The starting design is an 82-residue minibinder that lays two helices against its target, a DUF985 domain-containing protein.

Target sequence: MKDANYFIEKLDMIAHPEGGYYKEGFISAENITDSDLTTTFEDKRILWTSIYFLLRNGEVSNFHRLKSDEMWYYHSGSPLTIYMITPEGELITEQLGLAIEKGEKPQVLVPKNYIFGSAMNNKGYALVGCMVSPGFEFRDFELFERDTLLNLYPKYKETIEKLTRV

Starting design: NEERKEAFRAEIQELVVELMELGSDVHRARDEIKKLEKEGKKGNEKKIKELREMIKELEEIMEELEEELEEVRAELQEAKKQ

Predicted starting complex, target first:
Amino acid sequence: MKDANYFIEKLDMIAHPEGGYYKEGFISAENITDSDLTTTFEDKRILWTSIYFLLRNGEVSNFHRLKSDEMWYYHSGSPLTIYMITPEGELITEQLGLAIEKGEKPQVLVPKNYIFGSAMNNKGYALVGCMVSPGFEFRDFELFERDTLLNLYPKYKETIEKLTRV
Amino acid sequence: NEERKEAFRAEIQELVVELMELGSDVHRARDEIKKLEKEGKKGNEKKIKELREMIKELEEIMEELEEELEEVRAELQEAKKQ
Repeated sequence: MKDANYFIEKLDMIAHPEGGYYKEGFISAENITDSDLTTTFEDKRILWTSIYFLLRNGEVSNFHRLKSDEMWYYHSGSPLTIYMITPEGELITEQLGLAIEKGEKPQVLVPKNYIFGSAMNNKGYALVGCMVSPGFEFRDFELFERDTLLNLYPKYKETIEKLTRV
Repeated sequence: NEERKEAFRAEIQELVVELMELGSDVHRARDEIKKLEKEGKKGNEKKIKELREMIKELEEIMEELEEELEEVRAELQEAKKQ
């Protein structure tokens, strides 16, 4: 039986500052510019990037936002919850996993400009793939402080406290 | 050789942390600019200009760190070939 340490070691994953572990995957050889996009990036961007991401029991991926869509793909382990706050301020959750009959989905879209994070539903680990298009760049990455989100969305206090650092 | 690879991994982690913090600083500065623009002209133009200059400087630092990150990642991959 495979566990989290197996994947961390065999995939040579590195701890991520926002939580969990990651490994750089594939990067498109193509670039794209703003001409056909609804989002202004100002510079050329890689068409897409992908990573492995892993979360262990008790770990979370804290609330953050990107300017690109991000696809999440289940690979192994326990299911996890993806939490999203829409630009309109609505909290949405999706379950990433294989139990279709329980409403879990093997892949989930996080649309651009959504605030999102994730946490484990059960004990164990989750190994997933994350693809970002246009590709990830650090200048698009926006990490949120707890007080900022509590002021904006006080009715989601419990979720915000779970997915932010003090 | 394992010690070398661990050193590269630690360096990658430190660079990623710094890049994420700088990215957050850029976004906070952009939000402050939007807030000041919405308020109108209470002498905000000088503060907005200062924030734009700060953003430019932060993004230049980030570009240098991204290049360093790519170099360290390449060094880690070379170490794995042993």

Helix 1 makes most of the contacts. The binder's V16, L19 and M20 gather around target F138, and its H27 hydrogen bonds to the target backbone at R139 and D140. From helix 2, binder M62, E66 and L69 also lean on F138. Salt bridges link binder R9 and K80 to target D12, binder R28 to target E145, and binder R73 to target E24.

All structures and effects on binding here are computed, and none has been tested by experiment.

I need a binder at least as good as the starting design. Does the L19M variant clear that bar?

Prediction: No, it falls short. Methionine at this helix 1 position still touches target F138, but binder E66 and L69 lose contact with that ring, and binder H27 loses its hydrogen bond to target R139. Leucine's shape may support the surrounding packing better.

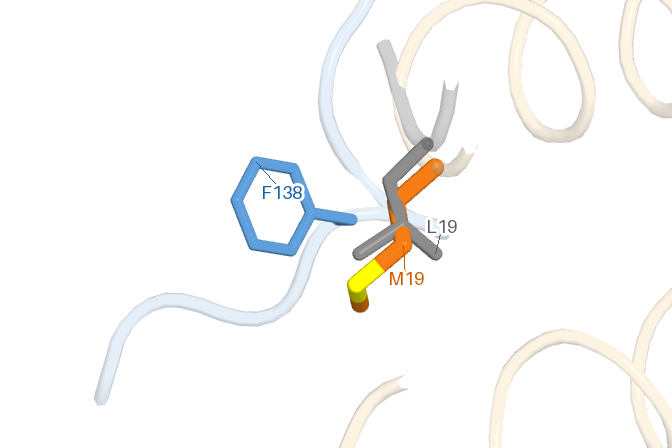
L19M beside target F138, with the old side chain in gray, the new one in orange and the target in blue. Each close-up shows one of several predicted models, with close polar atoms joined by dashes; the text counts only contacts that most of the models share.

Would the binder bind better or worse after S24Y?

Prediction: Neither, it should be similar. The helix 1 serine only grazes target F141 and L143, whereas tyrosine rests against both and hydrogen bonds to target E18. Meanwhile, binder M20 loses contact with target H16 and P17, which may cancel the gain. S24 stays.

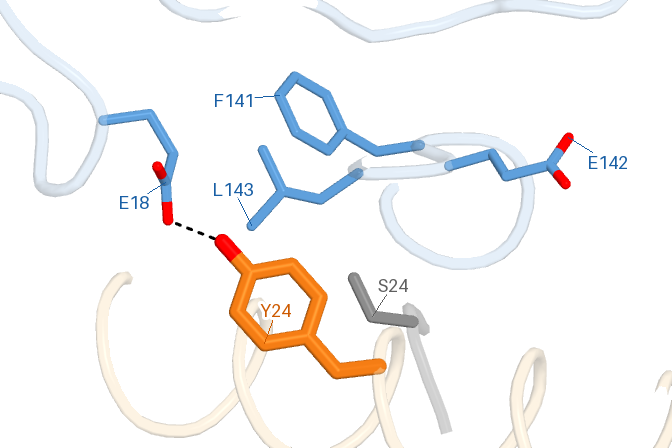
S24Y with target E18, F141, E142 and L143.

Does the K80R variant show enhanced affinity over the starting design?

Prediction: No, it is comparable. Near the end of helix 2, either residue forms a salt bridge with target D12 and sits close to the like charge of target K23. Arginine adds a hydrogen bond to the D12 backbone, with no evident benefit, and is not kept.

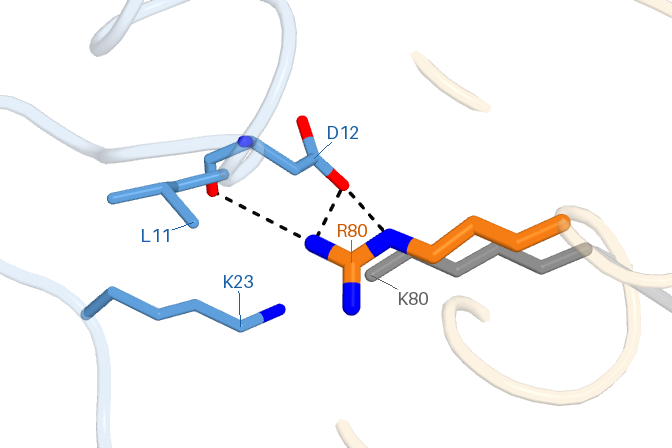
K80R with target L11, D12 and K23.

Would K35R compromise the binder's hold on the target?

Prediction: Unlikely; the hold probably stays the same. Neither lysine nor arginine makes a lasting target contact from this part of helix 1, and the charge is unchanged. The starting design remains the best so far.

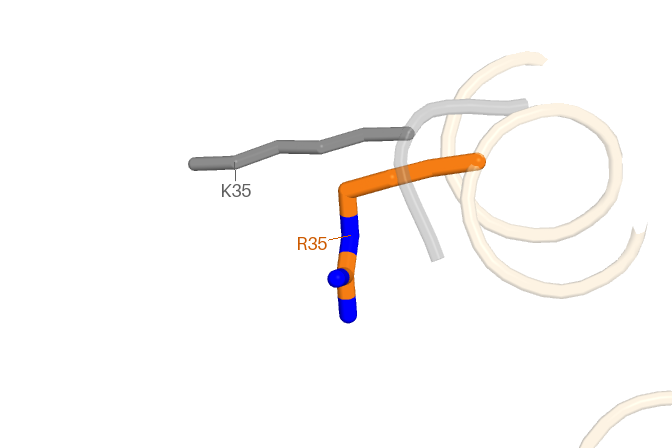
K35R, with no target residue near enough to be drawn.

If H27N were made, would binding suffer?

Prediction: No, it would improve. Histidine hydrogen bonds to the backbone of target R139 and D140, while asparagine bonds to that of R139 and F141 and still touches target E142. The compact amide, which can both donate and accept hydrogen bonds, seems a better match for this stretch of backbone. H27N is carried forward.

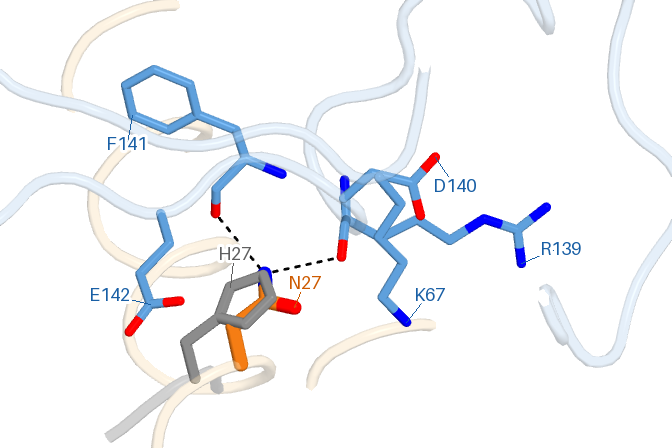
H27N with target K67 and R139 through E142.

What happens to binding if we go with E66K?

Prediction: It gets weaker. The lysine on helix 2 keeps the contact that glutamate has with target F138 and adds a salt bridge to target E137. That looks favorable, so the contacts do not explain the decline.

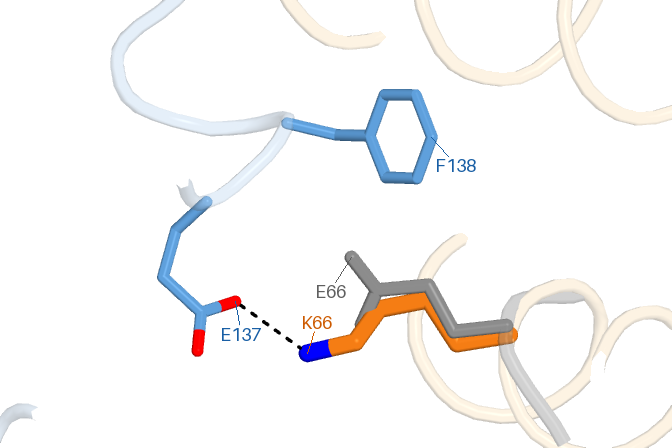
E66K beside target E137 and F138.

Does the L19I variant at least match the best design so far?

Prediction: No, it falls far short. Leucine sits against target F138, but with isoleucine the binder cannot be placed reliably, so there are no new contacts to read. Together with L19M, this suggests that position 19 depends on leucine's particular shape as well as its hydrophobicity.

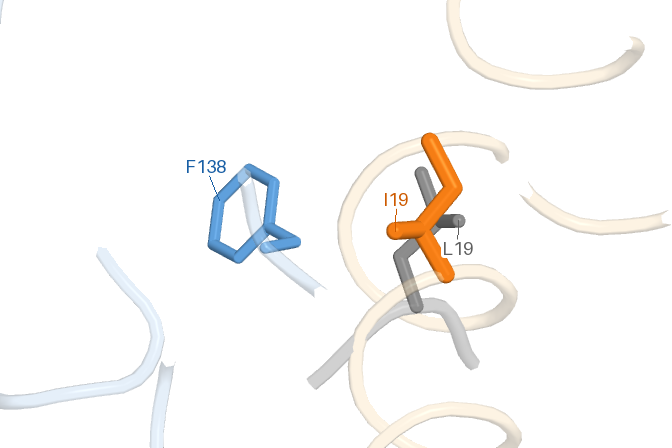
L19I with target F138.

Would binding be better or worse after M20F/S24T?

Prediction: Better. Phenylalanine keeps methionine's contacts with target H16, F138 and F141, gives up E18, and adds P17 and F136. An aromatic ring plausibly suits this ring-rich patch. Threonine makes the same hydrogen bonds to the backbone of target F141 and L143 that serine makes in the best design so far. The contacts point toward F20, but neither substitution is tested alone, so the credit cannot be divided. Both are carried forward.

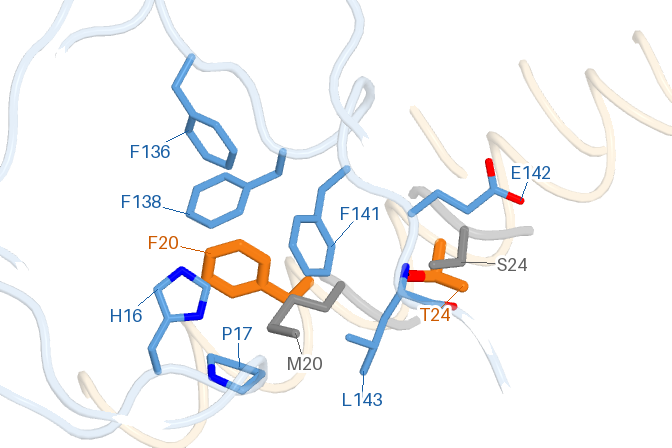
M20F/S24T with target H16, P17, F136, F138, F141 and L143.

Does V16W/D31R enhance affinity over the best design so far?

Prediction: No, the two are comparable. Valine touches target I14 and Y22, and tryptophan extends that reach to target H16, P17 and F138. At binder position 31, aspartate pairs with target R65 while sitting near the like charge of target E142; arginine reverses that arrangement. The substitutions could each be neutral or could offset one another, and neither is kept.

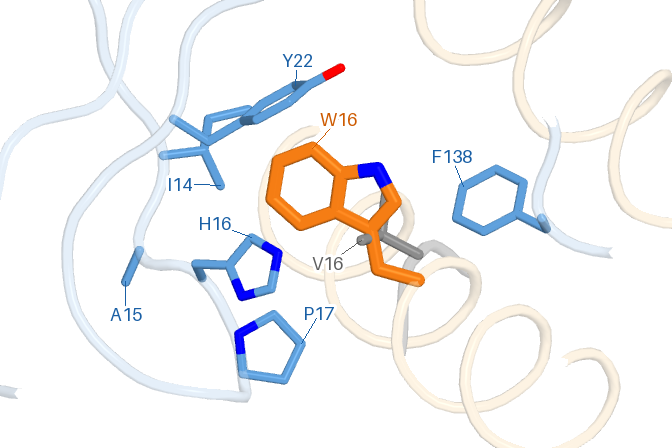
V16W with target I14, H16, P17, Y22 and F138.

Is V17L likely to loosen the binder's grip?

Prediction: Yes, it probably would. Both valine and leucine merely brush target P17. Farther along helix 1, however, T24 loses its hydrogen bonds to target F141 and L143, and N27 loses one to target D140. The larger side chain may shift how the helix sits.

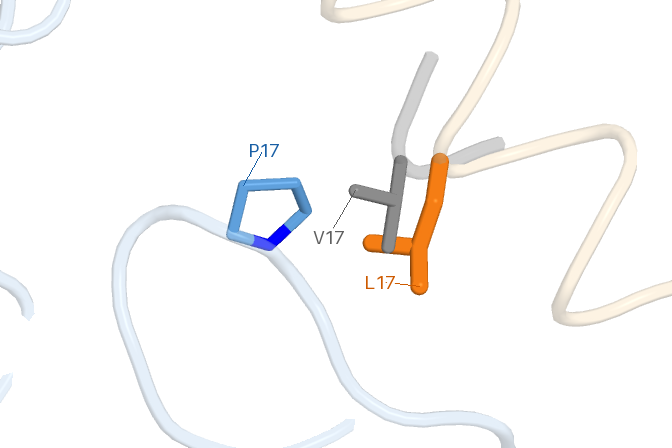
V17L near target P17.

Would binding suffer with F20Y/D31P?

Prediction: Yes, severely. Tyrosine retains phenylalanine's contacts and adds a hydrogen bond to target H16, while proline gives up aspartate's salt bridge to target R65. Proline tends to disrupt helices, and a hydroxyl may be unwelcome in a largely nonpolar patch. Either substitution, or both, could be responsible.

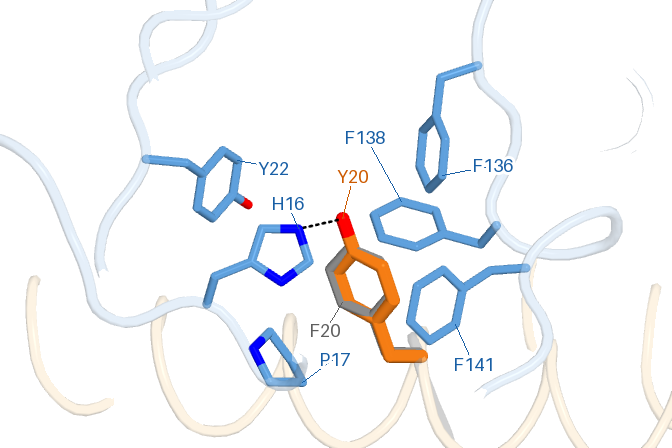
F20Y with target H16, P17, F136, F138 and F141.

What does F20W do to binding?

Prediction: It weakens it greatly. Tryptophan touches the same target residues as phenylalanine, but binder T24 loses its hydrogen bonds to target F141 and L143, and binder R28 loses its own to L143. The larger ring may prop helix 1 away from that loop.

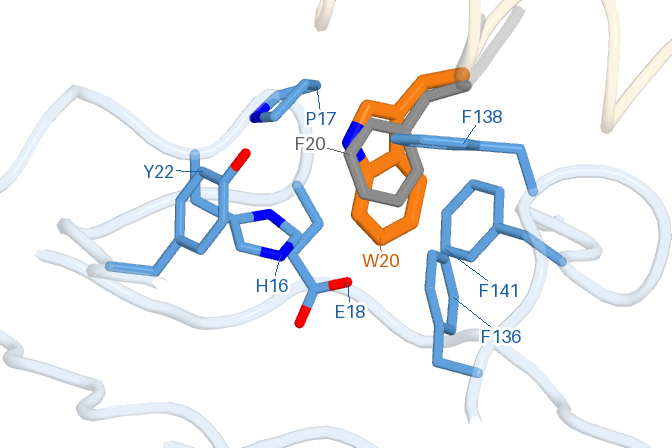
F20W among target H16, P17, F136, F138 and F141.

Is the R30N variant at least as good as the best design so far?

Prediction: No, it comes up short. Arginine on helix 1 lies near the like charge of target K67, and asparagine removes that pairing without forming a stable contact of its own. Binder D31 also loses its salt bridge to target R65, and binder T24 and N27 lose hydrogen bonds to target L143 and R139, respectively. Simply removing the positive charge appears insufficient.

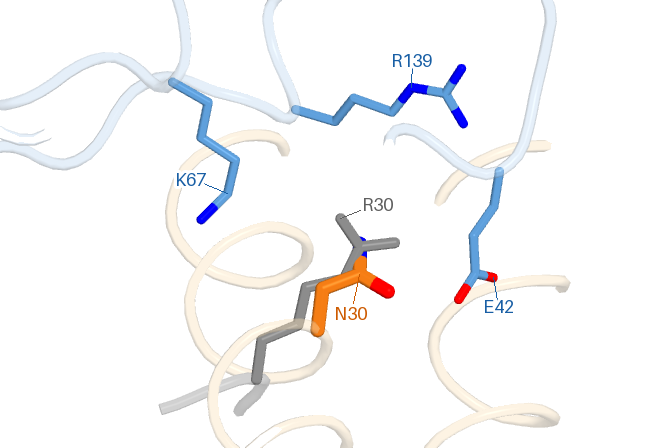
R30N with target E42, K67 and R139.

Would the binder fare better or worse with G23I?

Prediction: Worse, apparently. The helix 1 glycine hardly reaches target F138, R139 and F141, and isoleucine presses against them all. Yet binder F20 loses target F136, and binder T24 loses its backbone hydrogen bond to target F141. Having no side chain here probably lets the helix approach closely.

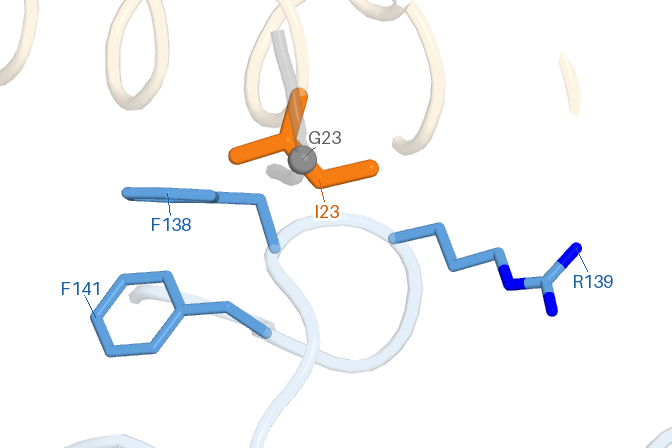
G23I facing target F138, R139 and F141.

Does the R30E variant have higher affinity than the best design so far?

Prediction: Yes, higher. Where arginine puts a positive charge near target K67, glutamate forms salt bridges with both K67 and target R139. Binder N27 also gains a hydrogen bond to K67, while letting go of target D140. Since neutral asparagine does worse here, the benefit likely comes from supplying a complementary charge. R30E is carried forward.

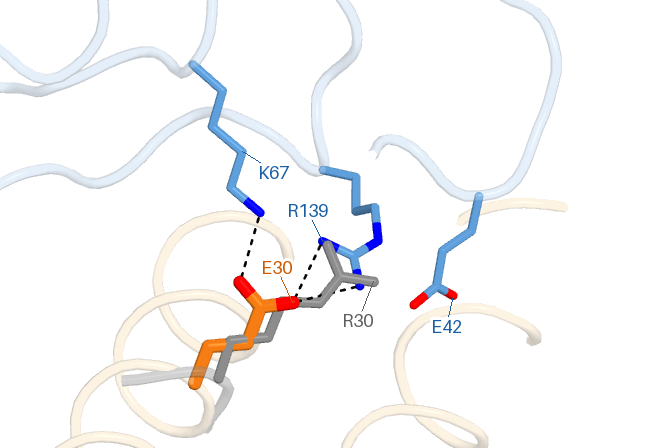
R30E with target E42, K67 and R139.

Would E30D/E59R weaken the hold on the target?

Prediction: Unlikely; it should stay about the same. The shorter aspartate loses glutamate's salt bridges and scarcely reaches target K67. On helix 2, position 59 trades a salt bridge with target R139 for one with target E42, and now sits near the like charges of K67 and R139. The new bridge may compensate, though the contacts do not fully explain the tie. The pair is not kept.

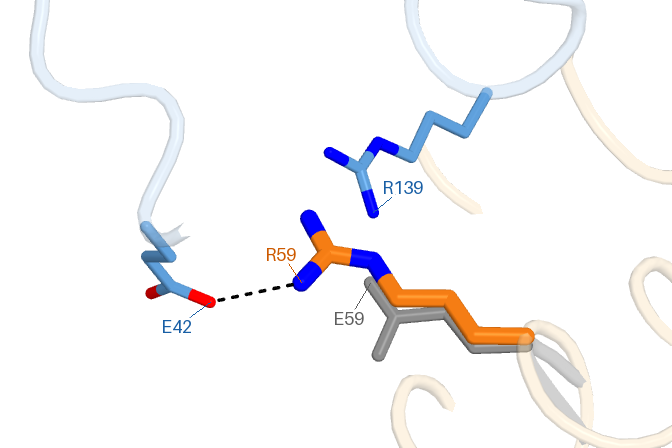
E59R with target E42 and R139.

If we made V16L, would binding suffer?

Prediction: Yes, by a large margin. Leucine keeps valine's contact with target Y22 but trades target I14 for P17 and F138. Binder Q13 loses its hold on target A15, and binder N27 its hydrogen bond to target K67. Size alone is an unlikely cause, since tryptophan is tolerated alongside D31R. Valine and tryptophan both touch I14, so that contact may matter.

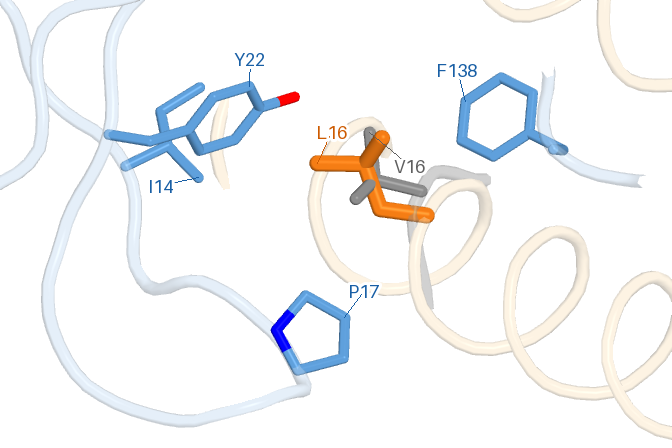
V16L with target I14, P17, Y22 and F138.

How does binding respond if we go with T24F/N27Q?

Prediction: It weakens. Phenylalanine lies against target F141 and L143 but lacks threonine's hydrogen bonds to their backbone. Glutamine preserves asparagine's bonds to target R139 and F141, yet loses target K67 and E142. Binder R28 also parts from target L143 and E145. Both substitutions add bulk and may crowd this loop, but their effects cannot be separated.

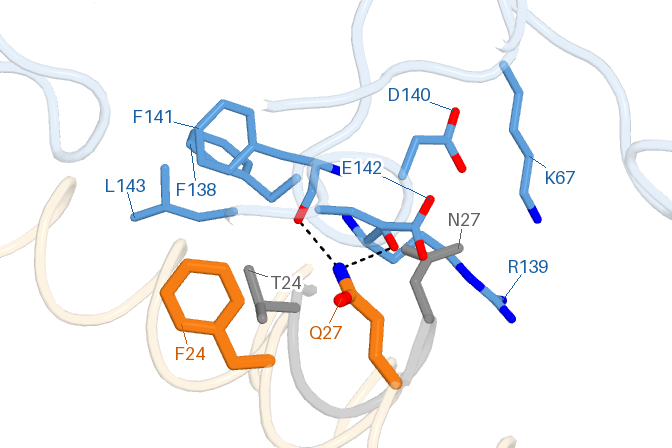
T24F/N27Q with target K67 and F138 through L143.

The best design overall is M20F/S24T/H27N/R30E. It is predicted to bind far better than the starting design, and its interface is modeled with confidence.

Final design: NEERKEAFRAEIQELVVELFELGTDVNRAEDEIKKLEKEGKKGNEKKIKELREMIKELEEIMEELEEELEEVRAELQEAKKQ

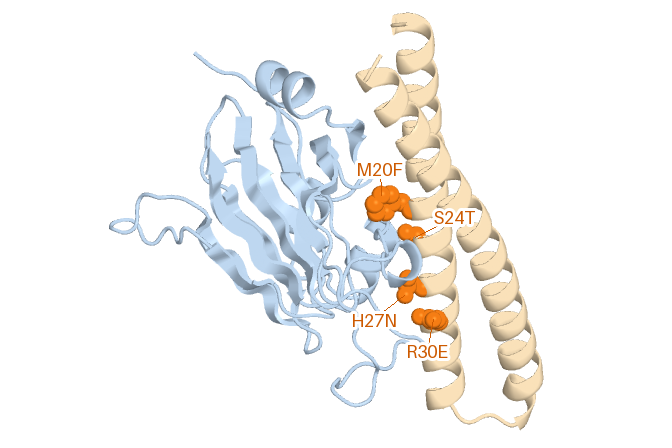
The final complex, with the target in pale blue, the binder in pale orange and the side chains that differ from the start as orange spheres.

For this target, the predictions favor a closely fitted hydrophobic center. Phenylalanine at binder position 20 meets target H16, P17, F136, F138 and F141. Leucine at 19 rests on F138, joined by M62, E66 and L69 from helix 2, and valine at 16 covers target I14 and Y22.

Beside that center, they favor small binder residues that allow hydrogen bonds to the target backbone between R139 and L143: glycine at 23, threonine at 24 and asparagine at 27. Glutamate at binder position 30 complements target K67 and R139, while binder positions 35 and 80 accept either lysine or arginine.

The predictions argue most strongly against L19I, V16L, F20W and the F20Y/D31P pair, and also against L19M, V17L, G23I, R30N, E66K and T24F/N27Q. Extra contacts alone are a poor guide, and added bulk on helix 1 is best avoided wherever it costs hydrogen bonds to the target's F141 to L143 loop.